User: The target is the nucleoside diphosphate kinase regulator from Aestuariivirga.

Target sequence: MNNGNARPPIVISDVDKSELSKIARSAASKLPDVAEELMIELERAEVCESGRVPLGVVRMYSVVRFTTDRGSEHSVMLVYPEDADIIRDRLSILSPMGTALIGLSEGQVMHWTDRNSQSRWLKVIEVDNQPRD

Starting minibinder: SDEEAEALAAEMVRYLKLIEARLKRAKEEGDPQAAALEAKYQQLKRTVERYVAALQSGDSAEAERILDEYQPKAHLLELMRVLGITPQ

Backbone model:
Amino acid sequence: MNNGNARPPIVISDVDKSELSKIARSAASKLPDVAEELMIELERAEVCESGRVPLGVVRMYSVVRFTTDRGSEHSVMLVYPEDADIIRDRLSILSPMGTALIGLSEGQVMHWTDRNSQSRWLKVIEVDNQPRD
Amino acid sequence: SDEEAEALAAEMVRYLKLIEARLKRAKEEGDPQAAALEAKYQQLKRTVERYVAALQSGDSAEAERILDEYQPKAHLLELMRVLGITPQ
Repeated sequence: MNNGNARPPIVISDVDKSELSKIARSAASKLPDVAEELMIELERAEVCESGRVPLGVVRMYSVVRFTTDRGSEHSVMLVYPEDADIIRDRLSILSPMGTALIGLSEGQVMHWTDRNSQSRWLKVIEVDNQPRD
Repeated sequence: SDEEAEALAAEMVRYLKLIEARLKRAKEEGDPQAAALEAKYQQLKRTVERYVAALQSGDSAEAERILDEYQPKAHLLELMRVLGITPQ
């Protein structure tokens, strides 16, 4: 782990980790960079039971309001790849921003390096979750 | 530039939203061309999604190749013209 203390701590439910691990493995040949980053996030995450994930933590199907290094504020729902829809602001977990968002809490900043070796960041402003058991 | 690419992506997404709304009405009105126009819309939507994904990953070469090969903005504007939508 070259920079393990630079990334903010994240929390992921056991259900999300199980499902997202399958997705990352199946995507590795077609989207190797994103799949690898997702696997890294899943491996380092604090795992807890689904009903114990705090409400301000980004999980699958969260509506997330955030800002980035390249723009004003965004609001998206984080979804599985088959549910992605650019005109309905449904962002795939298998995207650079989706992978960066999972498990973050409100107020946290996540940094990464893109394929052009440029520093990128996003900051979570608000997470809208429905309670789940 | 990155700024110009993001602005283009946002513009094309805006066009997709306008087209979808008009196509929904065309289907409700029984327009005989609605199925063909829907198919073209879905092809353009996938192209725009691929372009945006390339931008998010920093894959500038793929992003440029998509624009050069598919010319999605021009095709979106033509579809809007066929549907009677004025770009704003």

All structures and binding outcomes here are computational predictions, not laboratory measurements.

What does the binder mutation E49D do?

Expert: E49, on binder helix 2, rests against target I86, close to the like charge of target D85. With E49D, predicted affinity falls sharply. No reliable binding arrangement emerges, so the reason is an inference: aspartate keeps the charge but is a carbon shorter, and may no longer cover I86. The starting design remains the incumbent, the best so far and the base for further mutations.

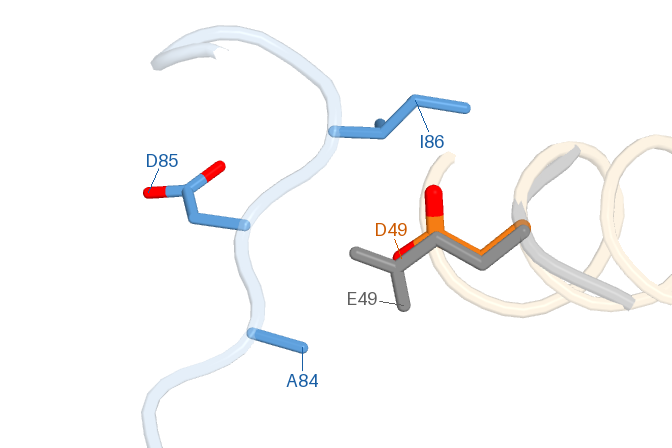
E49D beside target A84, D85 and I86, with the old side chain gray, the new one orange and target residues blue. The close-ups each come from a single predicted structure, whose polar contacts are dashed; the text goes by what most predictions agree on, which may be fewer bonds.

User: What about L16A+E20F+K45A+D59K?

Expert: Binder L16 and E20 both touch target I87, while E20, K45 and D59 form salt bridges with target R88, D85 and R115, respectively. This mutant is predicted to bind far more weakly and cannot be placed with confidence. Giving up those charge pairs while trimming a hydrophobic contact is a plausible cause, though the effects cannot be separated.

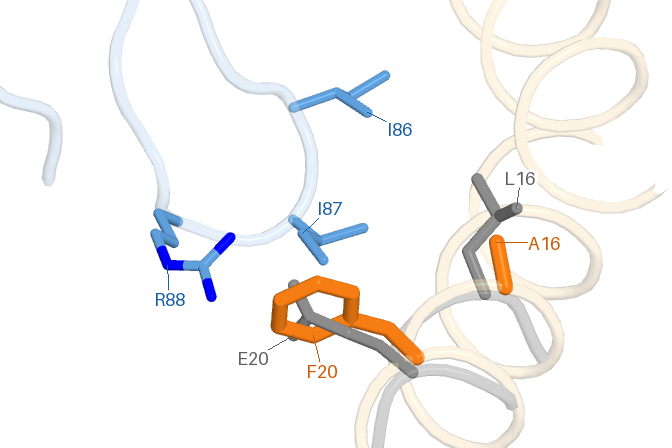
E20F and L16A near target I86, I87 and R88.

User: How does D2K+L16H+Y41K+S57T fare?

Expert: Binder D2 pairs with target R70, L16 lies against target I87, and Y41 grazes it. Binder S57 contacts target R115, with a hydrogen bond between their backbones. Computed binding goes down steeply, leaving no dependable complex. Lysine may repel R70, and the new polar side chains may suit I87 poorly.

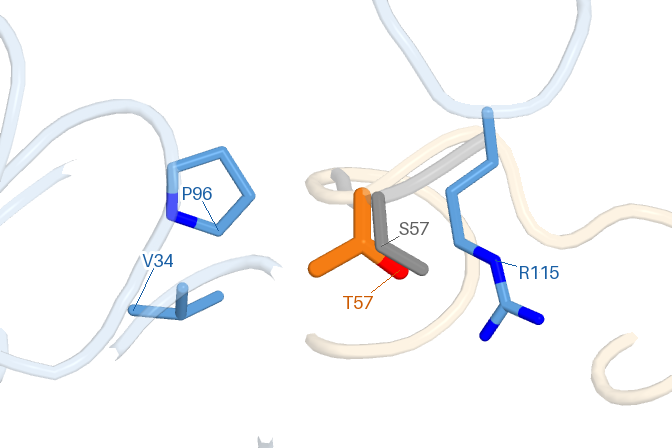
S57T with target V34, P96 and R115.

User: And L16I+E20S+E49S+S60K?

Expert: Binder L16 and E20 flank target I87, E20 also pairs with target R88, E49 meets target I86, and S60 hydrogen-bonds to target N116. The combination is expected to hurt badly. Its geometry is uncertain, but serines probably lack the reach to cover the isoleucines as the glutamates do.

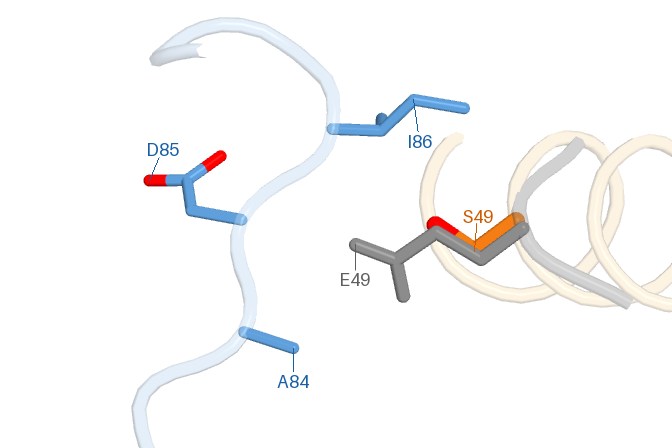
E49S next to target A84, D85 and I86.

User: What happens with A53H?

Expert: A53, on binder helix 2, has no consistent contact with the target. Predicted affinity rises, and this mutant becomes the incumbent. The histidine rests against target P96, and binder E49 is no longer close to the negative charge of target D85. The larger ring probably reaches a proline surface that alanine cannot, and reduced repulsion may contribute.

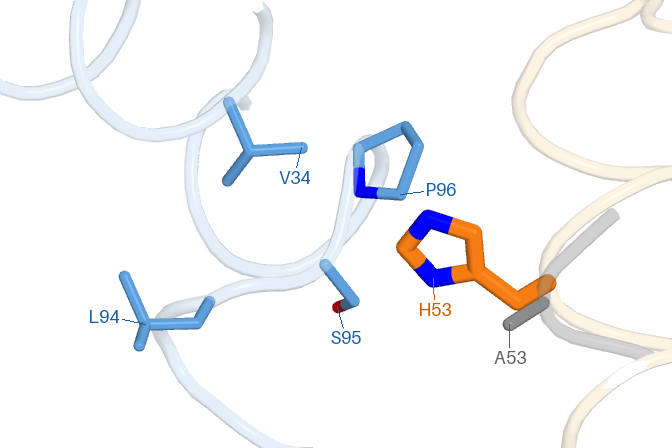
A53H among target V34, L94, S95 and P96.

User: With H53 in place, what does L16A+E20M+Y41L+D59G do?

Expert: Binder L16, E20 and, marginally, Y41 touch target I87, while E20 and D59 pair with target R88 and R115. These mutations are expected to reduce affinity greatly, and the binder finds no convincing position. Methionine and glycine cannot form salt bridges, and alanine offers I87 less surface, any of which could matter.

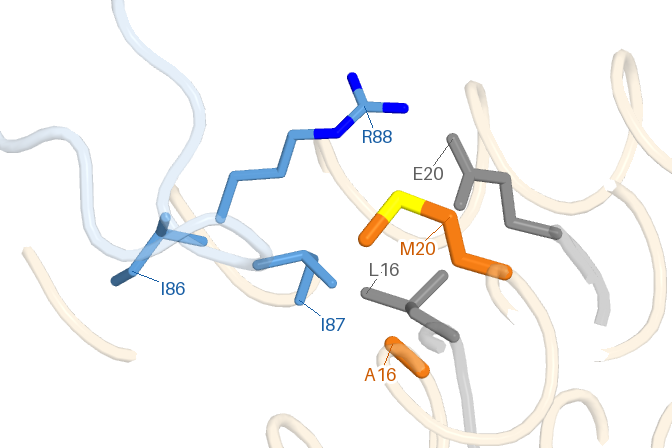
E20M and L16A alongside target I86, I87 and R88.

User: What about S57A alone?

Expert: S57, at the end of binder helix 2, makes a backbone hydrogen bond with target R115. The mutant is predicted to bind more weakly, so serine stays. The backbone bond survives and binder H53 gains contact with target S95, but binder E6 stops leaning on target R70. These shifts do not clearly explain the loss.

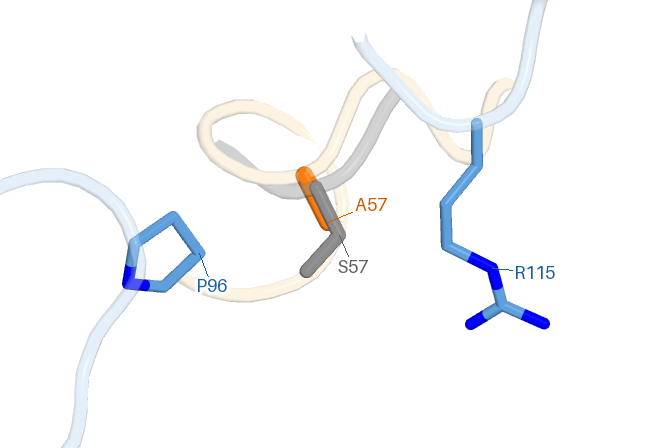
S57A beside target P96 and R115.

User: How does E6R+E49S+L55I+D59Y compare?

Expert: In the incumbent, E6 and D59 form salt bridges with target R70 and R115, E49 touches target I86, and L55 skims target R70 and R120. Computed binding goes down a long way. Binder R6 now puts a positive charge beside R70, Y59 touches R115 without a charge pair, S49 only brushes I86, and I55 has no stable contact. Binder V13 also loses target I86, and H53 and Q56 lose target P96. Poorer charge matching may help loosen the whole interface.

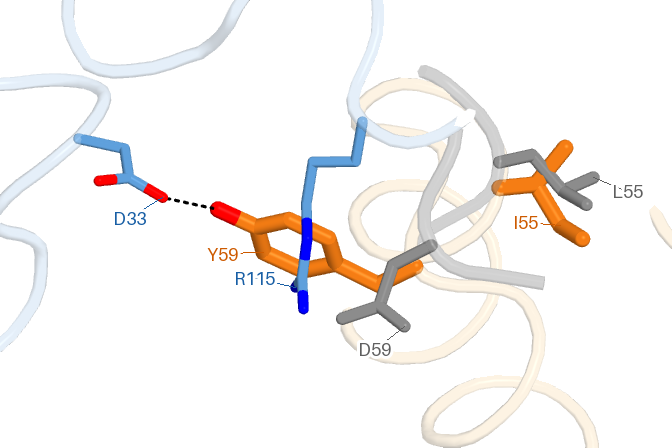
D59Y and L55I with target D33 and R115.

User: What comes of E3Q+K17R+R22G+I85V?

Expert: K17, on binder helix 1, lies against target I87, whereas binder E3, R22 and I85 make no lasting target contact. This mutant is predicted to bind more tightly and becomes the incumbent, carrying all four mutations forward with H53. R17 keeps the I87 contact, hydrogen-bonds to that residue's backbone and forms a salt bridge with target D89. Arginine's broad guanidinium group can engage several partners at once, making K17R the likeliest contributor, although no mutant isolates it.

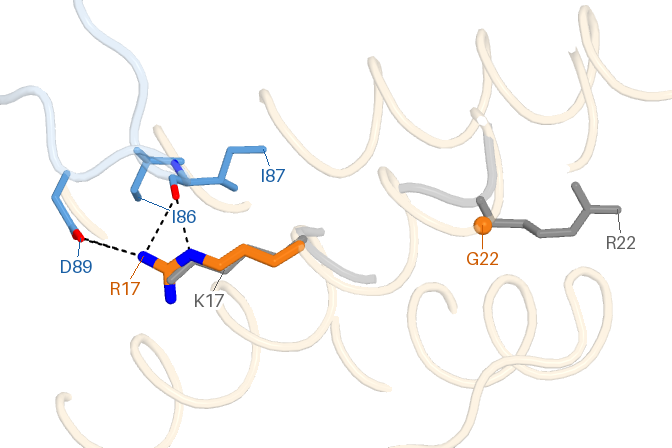
K17R and R22G with target I86, I87 and D89.

User: On that background, what does E6R+E20Q+V52I+L55E do?

Expert: Binder E6 now hydrogen-bonds to target S72 and H74. E20 meets target I87 and R88, V52 sits against target I86, and L55 grazes target R120. Predicted affinity falls steeply, with no trustworthy arrangement to inspect. Arginine cannot accept hydrogen bonds as glutamate does, and glutamine gives up the R88 charge pair, so both are suspects.

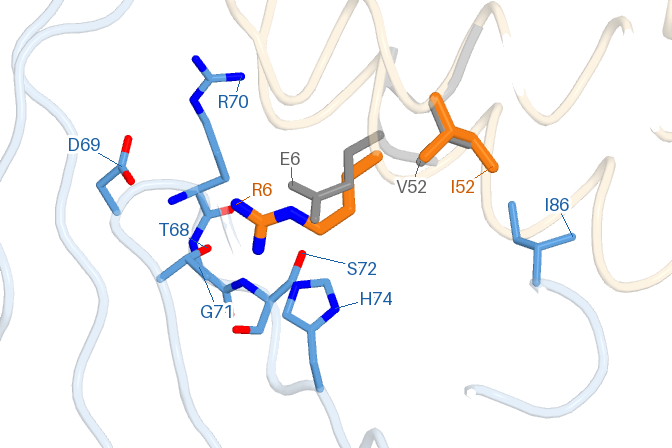
E6R and V52I with target R70, S72, H74 and I86.

User: And D2E+Q33E+H53A+Q56E?

Expert: Binder D2 nestles against target R70 in a salt bridge, and Q33 has no regular partner. H53 now only brushes target L31, L94 and P96, while Q56 covers target P96 and M97. The set is expected to hurt considerably. E2 keeps the salt bridge but not the snug contact, E56 touches the same residues as before, and E33 and A53 make no steady contact. Undoing A53H probably costs something, as may placing a charge against nonpolar P96 and M97, but the modest contact changes do not fully explain so large a drop.

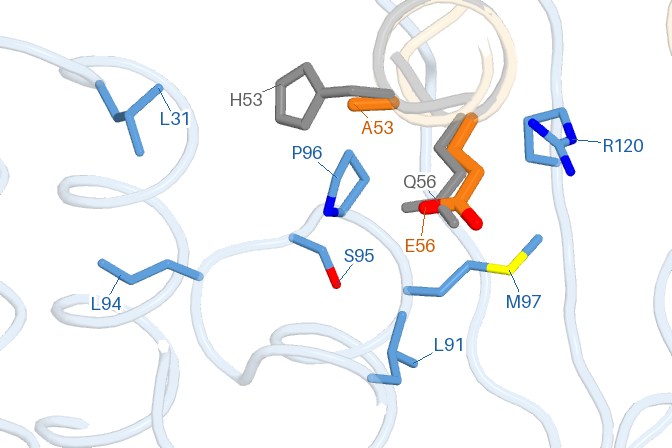
Q56E and H53A near target L31, L94, P96 and M97.

User: What is predicted for D2N+Q3R+L16I+E20D?

Expert: Binder D2 pairs with target R70, Q3 has no consistent contact, and L16 and E20 border target I87, with E20 also reaching target R88. Much weaker binding is predicted, and the complex is poorly defined. The start of helix 1 becomes more positive near R70, while the shorter D20 may struggle to serve both I87 and R88.

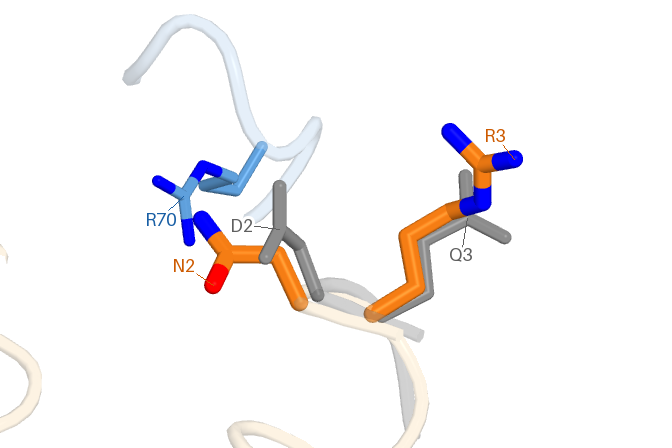
D2N and Q3R beside target R70.

User: What does E6L do by itself?

Expert: E6, on binder helix 1, hydrogen-bonds to S72 and H74 on a target strand. Computed binding goes down sharply, and no credible placement remains. Leucine is roughly similar in size but has neither charge nor side-chain hydrogen bonding, which suggests that this site depends on glutamate's polar end.

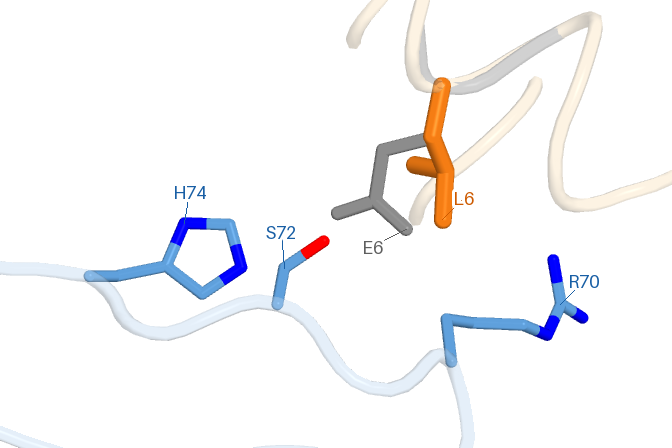
E6L with target R70, S72 and H74.

User: How about E20I+V48I+E49M+G58S?

Expert: Binder E20 engages target I87 and R88. E49 and, lightly, V48 touch target I86, and loop residue G58 skirts target D114, R115 and N116. The mutations are expected to reduce affinity severely, leaving the bound geometry unresolved. Extra hydrophobic surface seems not to replace the R88 salt bridge, and serine might also disturb the binder's loop.

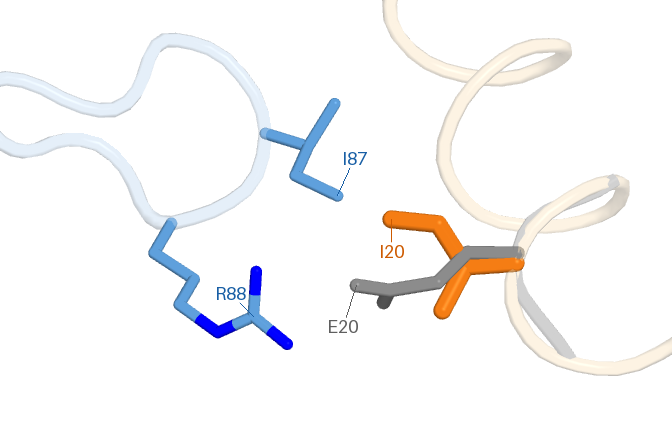
E20I next to target I87 and R88.

User: What happens with E6Q+E20L+E49K+V52E?

Expert: Binder E6 bonds to target S72 and H74, E20 contacts target I87 and R88, and E49 and V52 lie against target I86. Predicted affinity falls far below the incumbent's, without a reliable structure. Likely liabilities include the lost R88 pairing and a carboxylate where valine met the nonpolar I86.

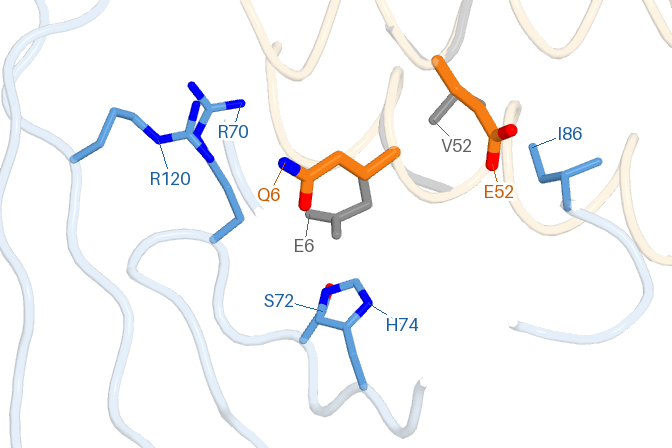
E6Q and V52E with target R70, S72, H74, I86 and R120.

User: How does L16I+R17N+E20K+D59E fare?

Expert: Binder L16, R17 and E20 surround target I87, and R17, E20 and D59 pair with target D89, R88 and R115, respectively. This mutant is predicted to bind much more weakly, and its position is uncertain. Asparagine cannot supply the D89 salt bridge, and lysine may repel R88.

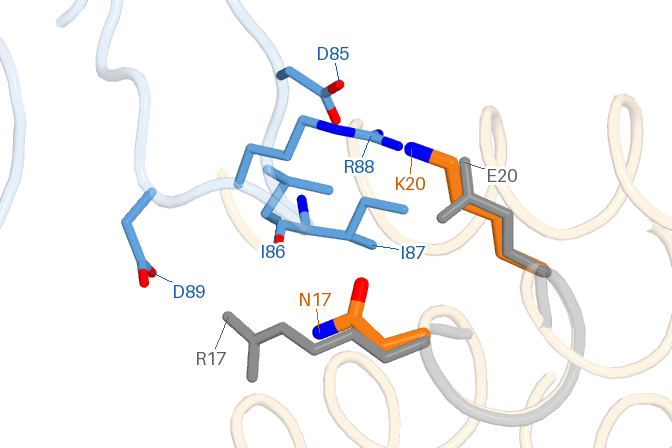
R17N and E20K along target residues D85 to D89.

User: And E6Q+R17N+E49K+D59N?

Expert: Binder E6 bonds to target S72 and H74, R17 holds target I87 and D89, E49 touches target I86, and D59 pairs with target R115. Computed binding goes down heavily, with no well-defined complex, so the incumbent stands. Neutral amides can still hydrogen-bond, but they probably cannot replace the charge pairs, and E49K may add to the loss.

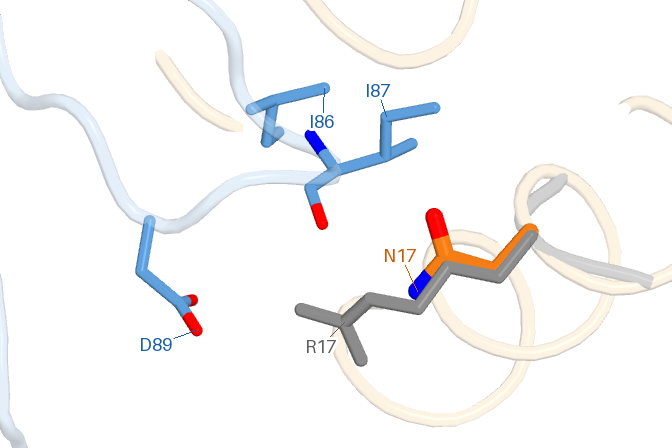
R17N beside target I86, I87 and D89.

User: Which design is best overall, and what does this target want from a binder?

Expert: The best is the starting design plus E3Q+K17R+R22G+A53H+I85V. It is predicted to bind far more tightly than the start, with a confidently modelled interface.

Final sequence: SDQEAEALAAEMVRYLRLIEAGLKRAKEEGDPQAAALEAKYQQLKRTVERYVHALQSGDSAEAERILDEYQPKAHLLELMRVLGVTPQ

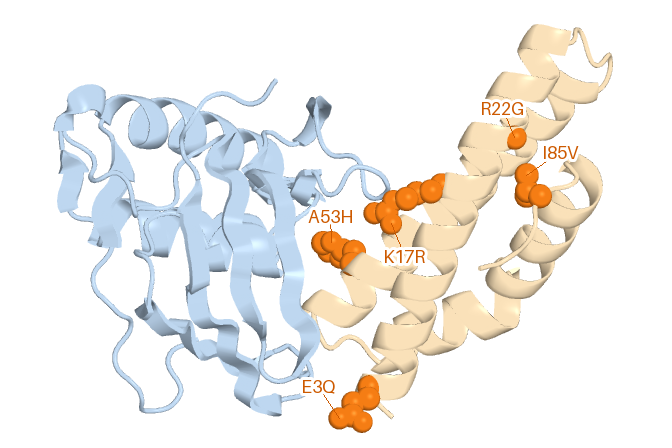
The whole final complex, with the target pale blue, the binder pale orange and side chains that differ from the start as orange spheres.

The predictions favor covering the target's I86 and I87 while matching the charges around them. Binder V13, L16 and V52 supply hydrophobic surface, and the long side chains of R17, E20 and E49 add to that cover. Binder R17, E20 and K45 pair with target D89, R88 and D85, respectively.

Elsewhere, they favor acidic binder residues: D2 for target R70, E6 for target S72 and H74, and D59 for target R115. At the end of binder helix 2, they favor H53 near target P96, a neutral Q56 over target P96 and M97, and S57, whose backbone bonds to target R115.

Single mutations directly support binder E6, E49, H53 and S57, while the other preferences rest on contacts and combined mutations. On that evidence, the things to avoid are shortening E49, making position 6 nonpolar, putting alanine at 53 or 57, and removing or reversing paired charges. Every mutant that replaces binder L16 or E20 has far lower predicted affinity, always alongside other mutations, so keeping both is the cautious choice.